# Reading a nanobody interface with DsrE

The target, sulfur reduction protein DsrE: MADHHYLDNEEKSVVIVMTSGPSTAHRCATPFYIGAILASMEAEVSIFFTMEAVKLAQKGVAESFAAMEGGKTIIEFIRDAKAAGVKLYLCKPAMPGYKLTESDIIEEVDEIANASKMADLILACDKSMFF

The starting binder, a nanobody: EVQVVESGGGLVQPGGSLRLSCAASGFSLGSSGKAIAWYRQAPGNQHERVAIIFSTGFTFYRDSVKGRFTISRDNAKNTGYLQMNSLKSEDTAVYYCATSIYSPKNGGKPYTYWGQGTQVTVSS

Predicted structure:
Amino acid sequence: MADHHYLDNEEKSVVIVMTSGPSTAHRCATPFYIGAILASMEAEVSIFFTMEAVKLAQKGVAESFAAMEGGKTIIEFIRDAKAAGVKLYLCKPAMPGYKLTESDIIEEVDEIANASKMADLILACDKSMFF
Amino acid sequence: EVQVVESGGGLVQPGGSLRLSCAASGFSLGSSGKAIAWYRQAPGNQHERVAIIFSTGFTFYRDSVKGRFTISRDNAKNTGYLQMNSLKSEDTAVYYCATSIYSPKNGGKPYTYWGQGTQVTVSS
Repeated sequence: MADHHYLDNEEKSVVIVMTSGPSTAHRCATPFYIGAILASMEAEVSIFFTMEAVKLAQKGVAESFAAMEGGKTIIEFIRDAKAAGVKLYLCKPAMPGYKLTESDIIEEVDEIANASKMADLILACDKSMFF
Repeated sequence: EVQVVESGGGLVQPGGSLRLSCAASGFSLGSSGKAIAWYRQAPGNQHERVAIIFSTGFTFYRDSVKGRFTISRDNAKNTGYLQMNSLKSEDTAVYYCATSIYSPKNGGKPYTYWGQGTQVTVSS
């Protein structure tokens, strides 16, 4: 990797695969604020909800809890990520297991997508991480 | 109409301090999805982000100002601030306040609104 002090604008793409949900509330805020910070560093950032994290995309859920007592709600972190330009994806195959239909999903989700979309994003990105 | 207006720039000696203000109108800084950022531009250069504070209170600072600059906001006054300490000649620039606003009604994409800028000059 070349060290270019002129090229602070190198585009990087980051995929965050989010697997944690309300049963582990303390895990649910960091992916959004790290995503927002990475986007502020000019990375292209995608967050993909799968497994229990699908519940965070259900209307009413992210509004109802925080990662810590006295903290901001998860929906506030989601909205900060959106303001920073983070793209949010939801795993379609996981929806039936949580009894969710498309009308149950918050407007902040950019795309309801299949597992092949997640694989494509991971294969094309510079960095991926799981929460 | 969303607007941000900067103030507080001026001439200061190296090692000195300034506090910039960003007065917001047309939205509440305390509302979710509202981020306040400070950018700067020296002649001949591109804008660079100096600091940002998100509606949740988390902040980011460019490495060159970390430890010297502090971004904050006062929701009651609907005003953001950039406290600049230990100023160096390389901090000389026009400083811009910018806000990124997410709303589902805007097609789900954030919009960035810019102020007109305030000059900061660090010179002996």

The site on DsrE is mostly helical. One stretch supplies Tyr33, Ala36, Ile37, Ala39, Ser40 and Met41, and another supplies Glu76, Phe77, Arg79, Asp80, Lys82, Ala83 and Ala84. Loops add Lys72, Glu107, Glu108 and Asp110.

Every structure and binding outcome here is computed, not measured. Residues are numbered sequentially along each chain, not by an antibody scheme. Each variant is made from and compared with the working design, the best one so far.

## Tyrosine 102 to arginine

Problem: Binder Tyr102, in CDR3, rests against target Lys82 and Glu108. What would you expect from swapping it for arginine?

Solution: Expect much weaker binding. No reliable bound arrangement emerges. Arginine might seem a partner for Glu108, but it probably sacrifices useful ring packing while bringing positive charge near Lys82.

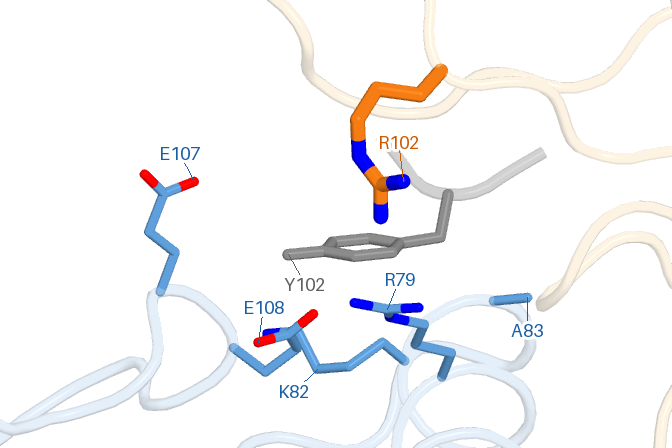
Tyrosine 102 to arginine is overlaid on the earlier pose near target Lys82 and Glu108, with the old side chain gray, the new one orange and target residues blue. These views use one predicted model apiece and draw its polar contacts as dashes; the text counts only contacts that most of the models share.

## Threonine 56 to histidine

Problem: Binder Thr56, in CDR2, touches target Lys72, Glu76, Phe77 and Asp80, hydrogen bonding to Asp80 through both backbone and side chain. Would histidine tighten or loosen the grip?

Solution: Loosen it greatly, by prediction. The binder has no dependable placement, perhaps because the bulkier ring cannot reproduce the close fit of threonine's hydroxyl to Asp80.

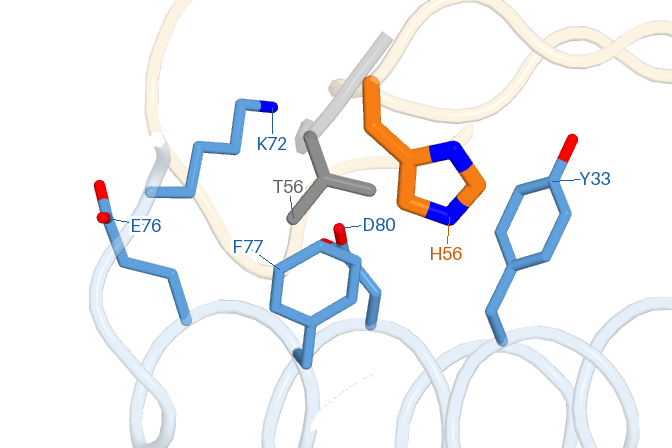
Threonine 56 to histidine appears with target Lys72, Glu76, Phe77 and Asp80.

## Phenylalanine 60 to tyrosine and asparagine 106 to glycine

Problem: Binder Phe60, in CDR2, lies against target Met41, while Asn106 in CDR3 has no lasting target contact. Does a variant with tyrosine and glycine, respectively, hold on as well as before?

Solution: Yes, and it is predicted to hold better, so both swaps enter the working design. Tyr60 keeps the Met41 contact, and binder Tyr102 gains one with target Arg79. The hydroxyl may suit a partly exposed position, or glycine may let CDR3 settle, but neither swap can be credited alone.

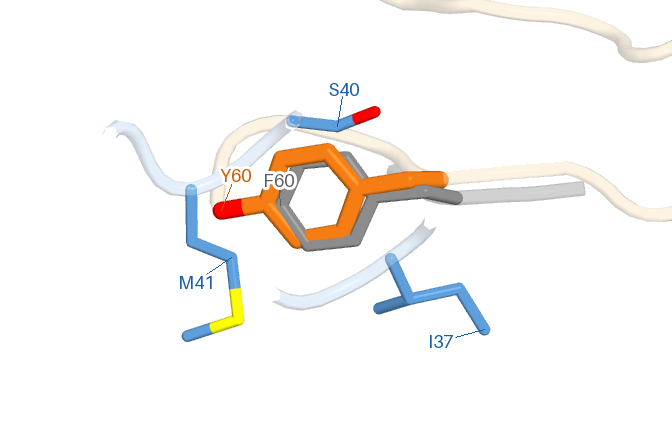
Phenylalanine 60 to tyrosine appears with target Ile37, Ser40 and Met41.

## Threonine 56 to glutamate

Problem: Binder Thr56 hydrogen bonds to target Asp80 and also touches Lys72, Glu76 and Phe77. What would you expect from glutamate here?

Solution: Expect far weaker binding, with no trustworthy model of the complex. Although Lys72 offers a positive charge, glutamate removes the hydroxyl donor and is probably repelled by Glu76 and Asp80.

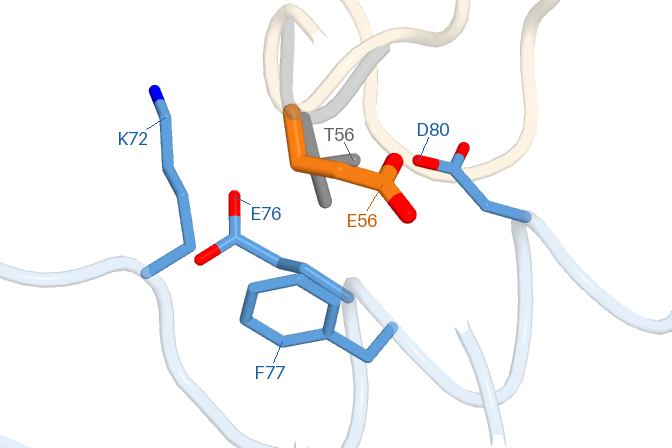
Threonine 56 to glutamate is overlaid on the earlier pose near target Lys72, Glu76 and Asp80.

## Glycine 33 to leucine

Problem: Binder Gly33, in CDR1, only grazes target Arg79, Asp80 and Ala83. Would leucine tighten or loosen the grip?

Solution: The predicted grip loosens sharply, and no convincing complex forms. There may be no room for a side chain so near the helix, or the loop may need glycine's backbone freedom.

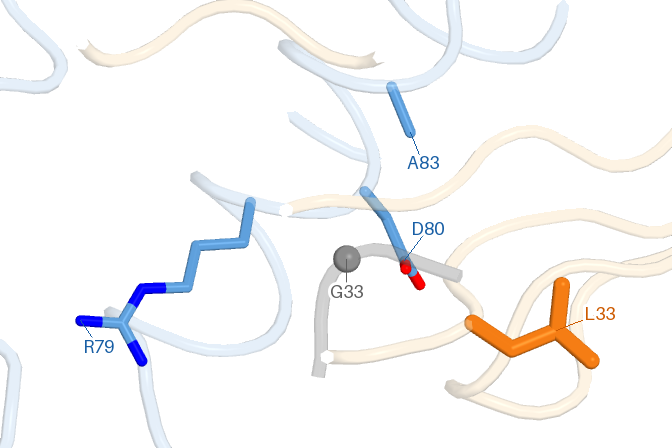
Glycine 33 to leucine is overlaid on the earlier pose near target Arg79, Asp80 and Ala83.

## Threonine 56 to histidine and proline 104 to arginine

Problem: Binder Thr56 bonds to target Asp80, while Pro104 in CDR3 brushes target Arg79, Glu107 and Glu108. With histidine at 56 and arginine at 104, does the variant hold on as well?

Solution: No, its computed hold is far poorer and its placement uncertain. His56 alone already has that effect, so Arg104 offers no evident rescue, and its own contribution is unknown.

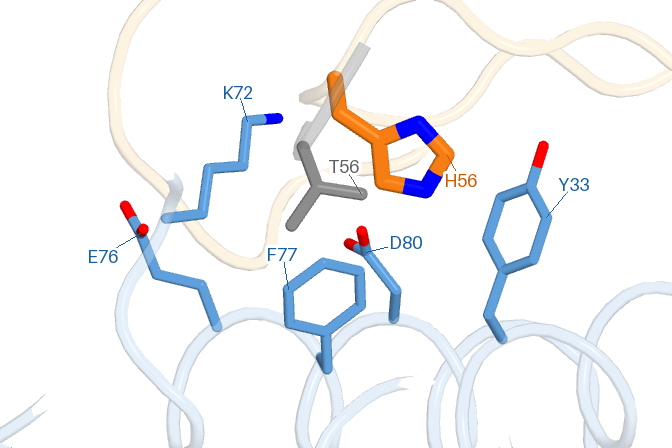
Threonine 56 to histidine is shown among target Tyr33, Lys72, Glu76, Phe77 and Asp80.

## Threonine 56 to aspartate

Problem: Binder Thr56 sits against target Glu76 and Phe77 and bonds to Asp80. What would you expect from the similarly sized aspartate?

Solution: Expect much weaker binding, again without a reliable pose. Since histidine, glutamate and aspartate all fare badly, size alone is an unlikely explanation. All lose threonine's hydroxyl and branched shape, and the acids probably add repulsion.

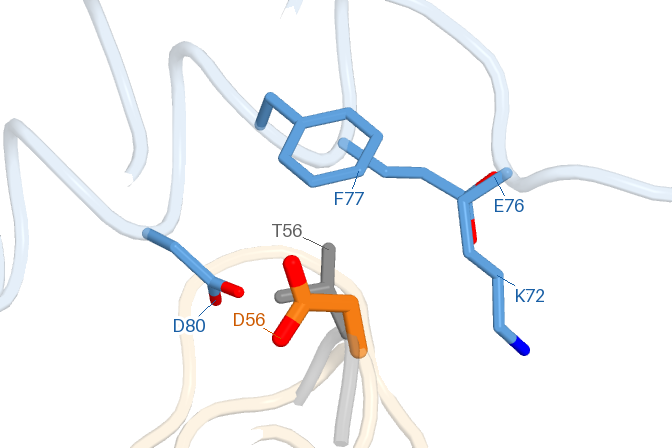
Threonine 56 to aspartate is overlaid on the earlier pose near target Glu76, Phe77 and Asp80.

## Lysine 34 to arginine

Problem: Binder Lys34, in CDR1, makes only glancing contact with target Asp80. Would arginine tighten or loosen the grip?

Solution: Tighten it, according to the prediction, and Arg34 joins the working design. It still only skims Asp80, while binder Ile52 now touches target Ser40. These contacts do not clearly explain the gain, which may be indirect.

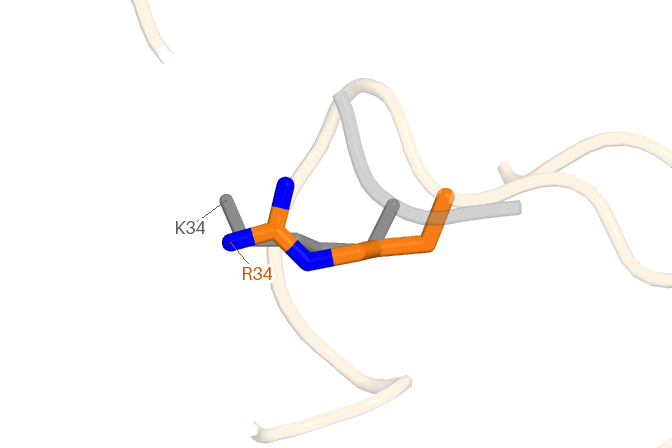
Lysine 34 to arginine is shown with no target residue close enough to draw.

## Phenylalanine 58 to isoleucine

Problem: Binder Phe58, in CDR2, nestles against target Tyr33, Ile37 and Phe77. Does an isoleucine variant hold on as well?

Solution: Yes, and its modelled hold is better, so the swap is kept. Ile58 meets the same residues. Binder Tyr60 trades a contact with target Ile37 for one with Ser40, binder Ile52 leaves Ser40, and binder Ser55 loses its side-chain hydrogen bond to target Asp80. A compact, branched side chain may fit this hydrophobic patch well enough to outweigh those losses.

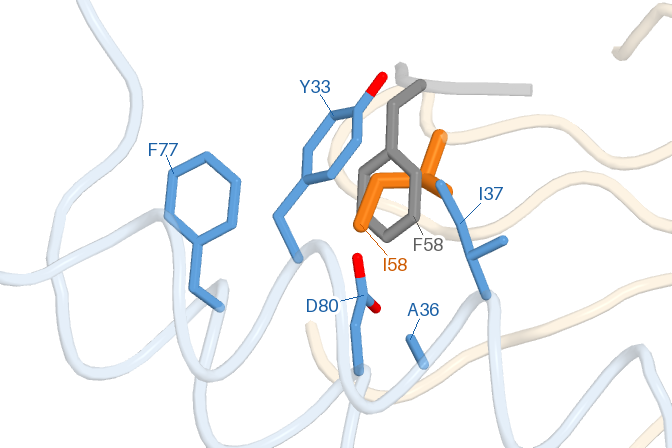
Phenylalanine 58 to isoleucine appears with target Tyr33, Ile37 and Phe77.

## Serine 32 to glutamine and serine 55 to arginine

Problem: Binder Ser32, in CDR1, touches target Glu76 and hydrogen bonds to Arg79. The backbone of binder Ser55, in CDR2, bonds to target Asp80. What would you expect from glutamine at 32 and arginine at 55?

Solution: Expect far weaker binding. The models settle on no clear complex. Long side chains may crowd places where serine lets the loops approach the helix, though either swap could be responsible.

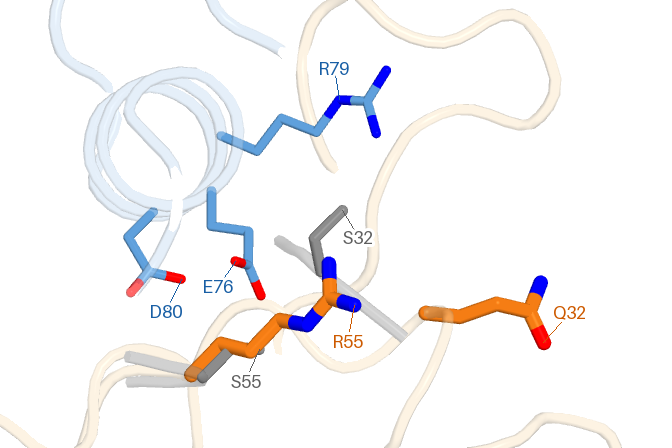
Serine 32 to glutamine and serine 55 to arginine are overlaid on the earlier pose near target Glu76, Arg79 and Asp80.

## Phenylalanine 54 to histidine

Problem: Binder Phe54, in CDR2, presses against target Ala36, Asp80 and Ala84. Would histidine tighten or loosen the grip?

Solution: A much looser grip is predicted, with no credible bound position. The alanines offer a nonpolar surface that a smaller, more polar ring probably covers poorly.

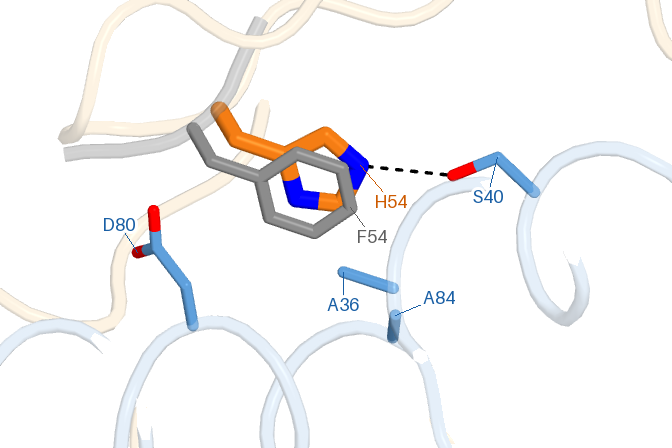
Phenylalanine 54 to histidine appears with target Ala36, Ser40, Asp80 and Ala84.

## Phenylalanine 54 to lysine and isoleucine 58 to methionine

Problem: Binder Phe54 meets target Ala36, Asp80 and Ala84, and binder Ile58 meets target Tyr33, Ile37 and Phe77. With lysine at 54 and methionine at 58, does the variant hold on as well?

Solution: No, it is predicted to hold far less well, and its pose is unresolved. Burying lysine's charge against the alanines is a plausible cause, but methionine's share cannot be separated.

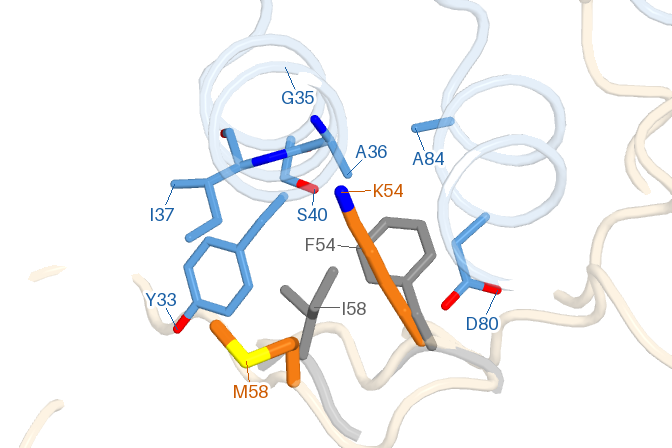
Phenylalanine 54 to lysine and isoleucine 58 to methionine are overlaid on the earlier pose near target Tyr33, Ala36, Ile37 and Ala84.

## Phenylalanine 54 to tyrosine and tyrosine 60 to serine

Problem: Binder Phe54 covers target Ala36, Asp80 and Ala84, while binder Tyr60 lies on target Ser40 and Met41. What would you expect from tyrosine at 54 and serine at 60?

Solution: Expect much weaker binding and no dependable pose. The added hydroxyl at 54 may fit the nonpolar surface badly, serine may leave Met41 uncovered, or both.

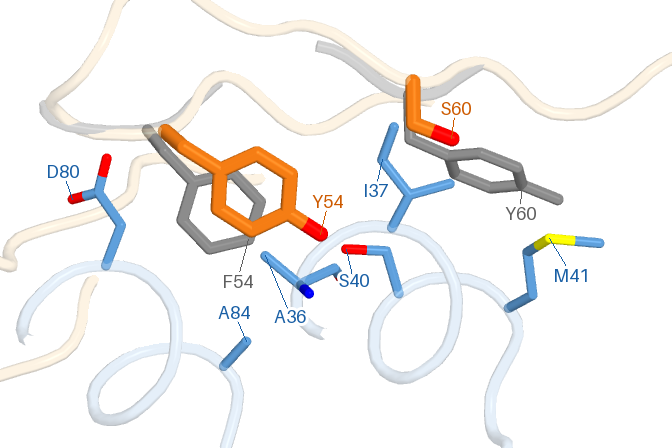
Phenylalanine 54 to tyrosine and tyrosine 60 to serine are overlaid on the earlier pose near target Ala36, Ser40, Met41 and Ala84.

## Glycine 108 to tryptophan

Problem: Binder Gly108, in CDR3, hydrogen bonds through its backbone to target Lys82. Would tryptophan tighten or loosen the grip?

Solution: Loosen it, the prediction says. Trp108 touches target Glu107 and Glu108, and binder Ser55 regains its side-chain bond to target Asp80, but the Lys82 bond disappears. Glycine may allow a loop shape worth more than the added contacts.

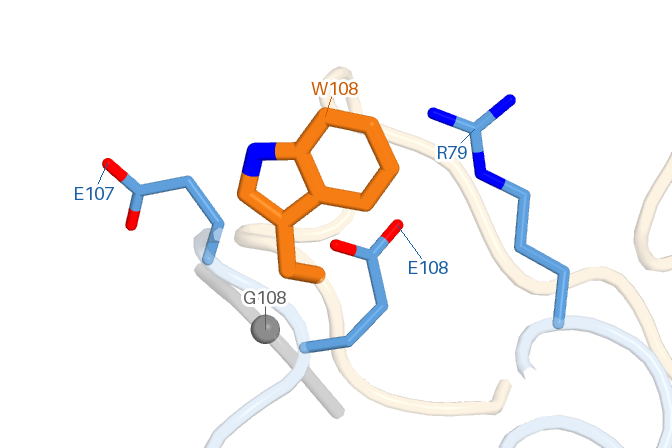
Glycine 108 to tryptophan appears with target Arg79, Glu107 and Glu108.

## Serine 32 to tyrosine and serine 100 to isoleucine

Problem: Binder Ser32 touches target Glu76 and bonds to Arg79, while Ser100 in CDR3 scarcely reaches target Ala83. With tyrosine at 32 and isoleucine at 100, does the variant hold on as well?

Solution: No, its predicted hold is weaker. Ile100 settles against Ala83 and binder Ser55 regains its side-chain bond to target Asp80. However, Tyr32 makes no lasting contact, and binder Gly108 loses its bond to target Lys82. The losses seem to outweigh the gains, though neither swap is isolated.

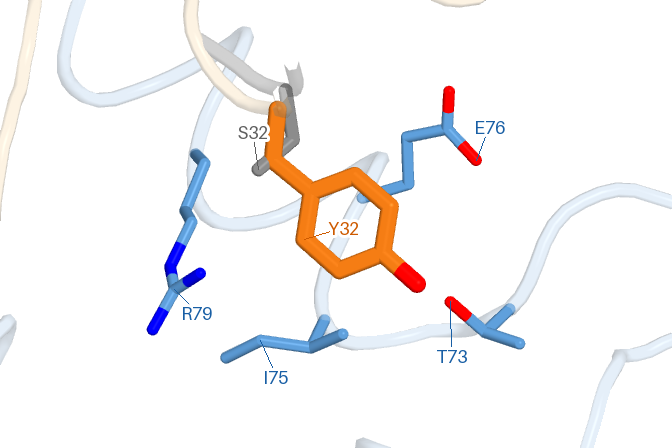
Serine 32 to tyrosine appears with target Thr73, Ile75, Glu76 and Arg79.

## Isoleucine 36 to valine

Problem: Binder Ile36, in CDR1, has no consistent target contact. What would you expect from valine?

Solution: Expect roughly unchanged binding, so the working design keeps isoleucine. Val36 makes no consistent contact either, and this small trim probably leaves the interface undisturbed.

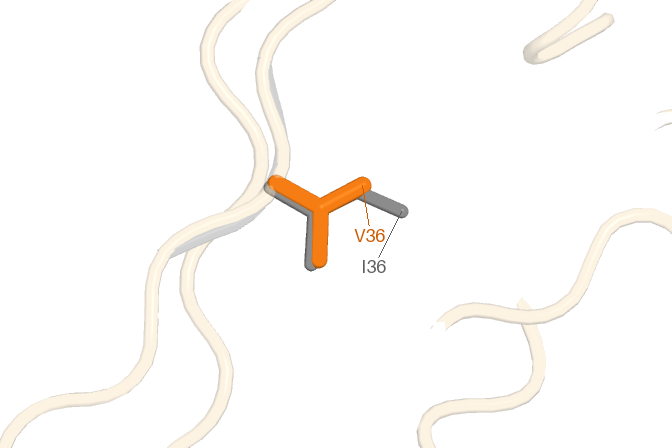
Isoleucine 36 to valine is shown with no target residue near enough to draw.

## The resulting design

The best design overall: EVQVVESGGGLVQPGGSLRLSCAASGFSLGSSGRAIAWYRQAPGNQHERVAIIFSTGITYYRDSVKGRFTISRDNAKNTGYLQMNSLKSEDTAVYYCATSIYSPKGGGKPYTYWGQGTQVTVSS

It carries lysine 34 to arginine, phenylalanine 58 to isoleucine, phenylalanine 60 to tyrosine and asparagine 106 to glycine. It is predicted to be far better than the starting binder, and its interface is modelled with confidence.

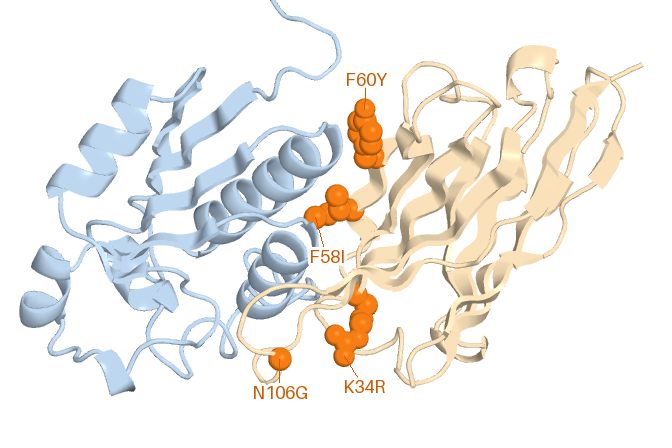
The whole final complex shows the target in pale blue, the binder in pale orange and the side chains that differ from the start as orange spheres.

## What DsrE wants from a binder

The predictions favor a CDR2 that combines hydrogen bonding with nonpolar packing. Binder Thr56 and the backbone of Ser55 engage target Asp80. Phenylalanine at binder position 54 covers target Ala36 and Ala84, isoleucine at 58 suits target Tyr33, Ile37 and Phe77, and tyrosine at 60 lies over target Ser40 and Met41.

Around this core, the favored design keeps a small polar Ser32 against target Arg79, and framework Arg49 bonded to the backbone of target Ser40. Arginine is preferred to lysine at 34, for unclear reasons. In CDR3, the aromatic Tyr102 spans target Arg79, Lys82 and Ala83 and bonds to Glu108. Binder Gly108 offers its backbone to target Lys82, and binder Pro110 rests on target Ala83.

The predictions disfavor acids or histidine at binder position 56, a more polar residue at 54, arginine at 102, and bulk in place of Gly33 or Gly108. Enlarging Ser32 or Ser55 and shrinking Tyr60 also look risky, though that evidence comes only from paired swaps.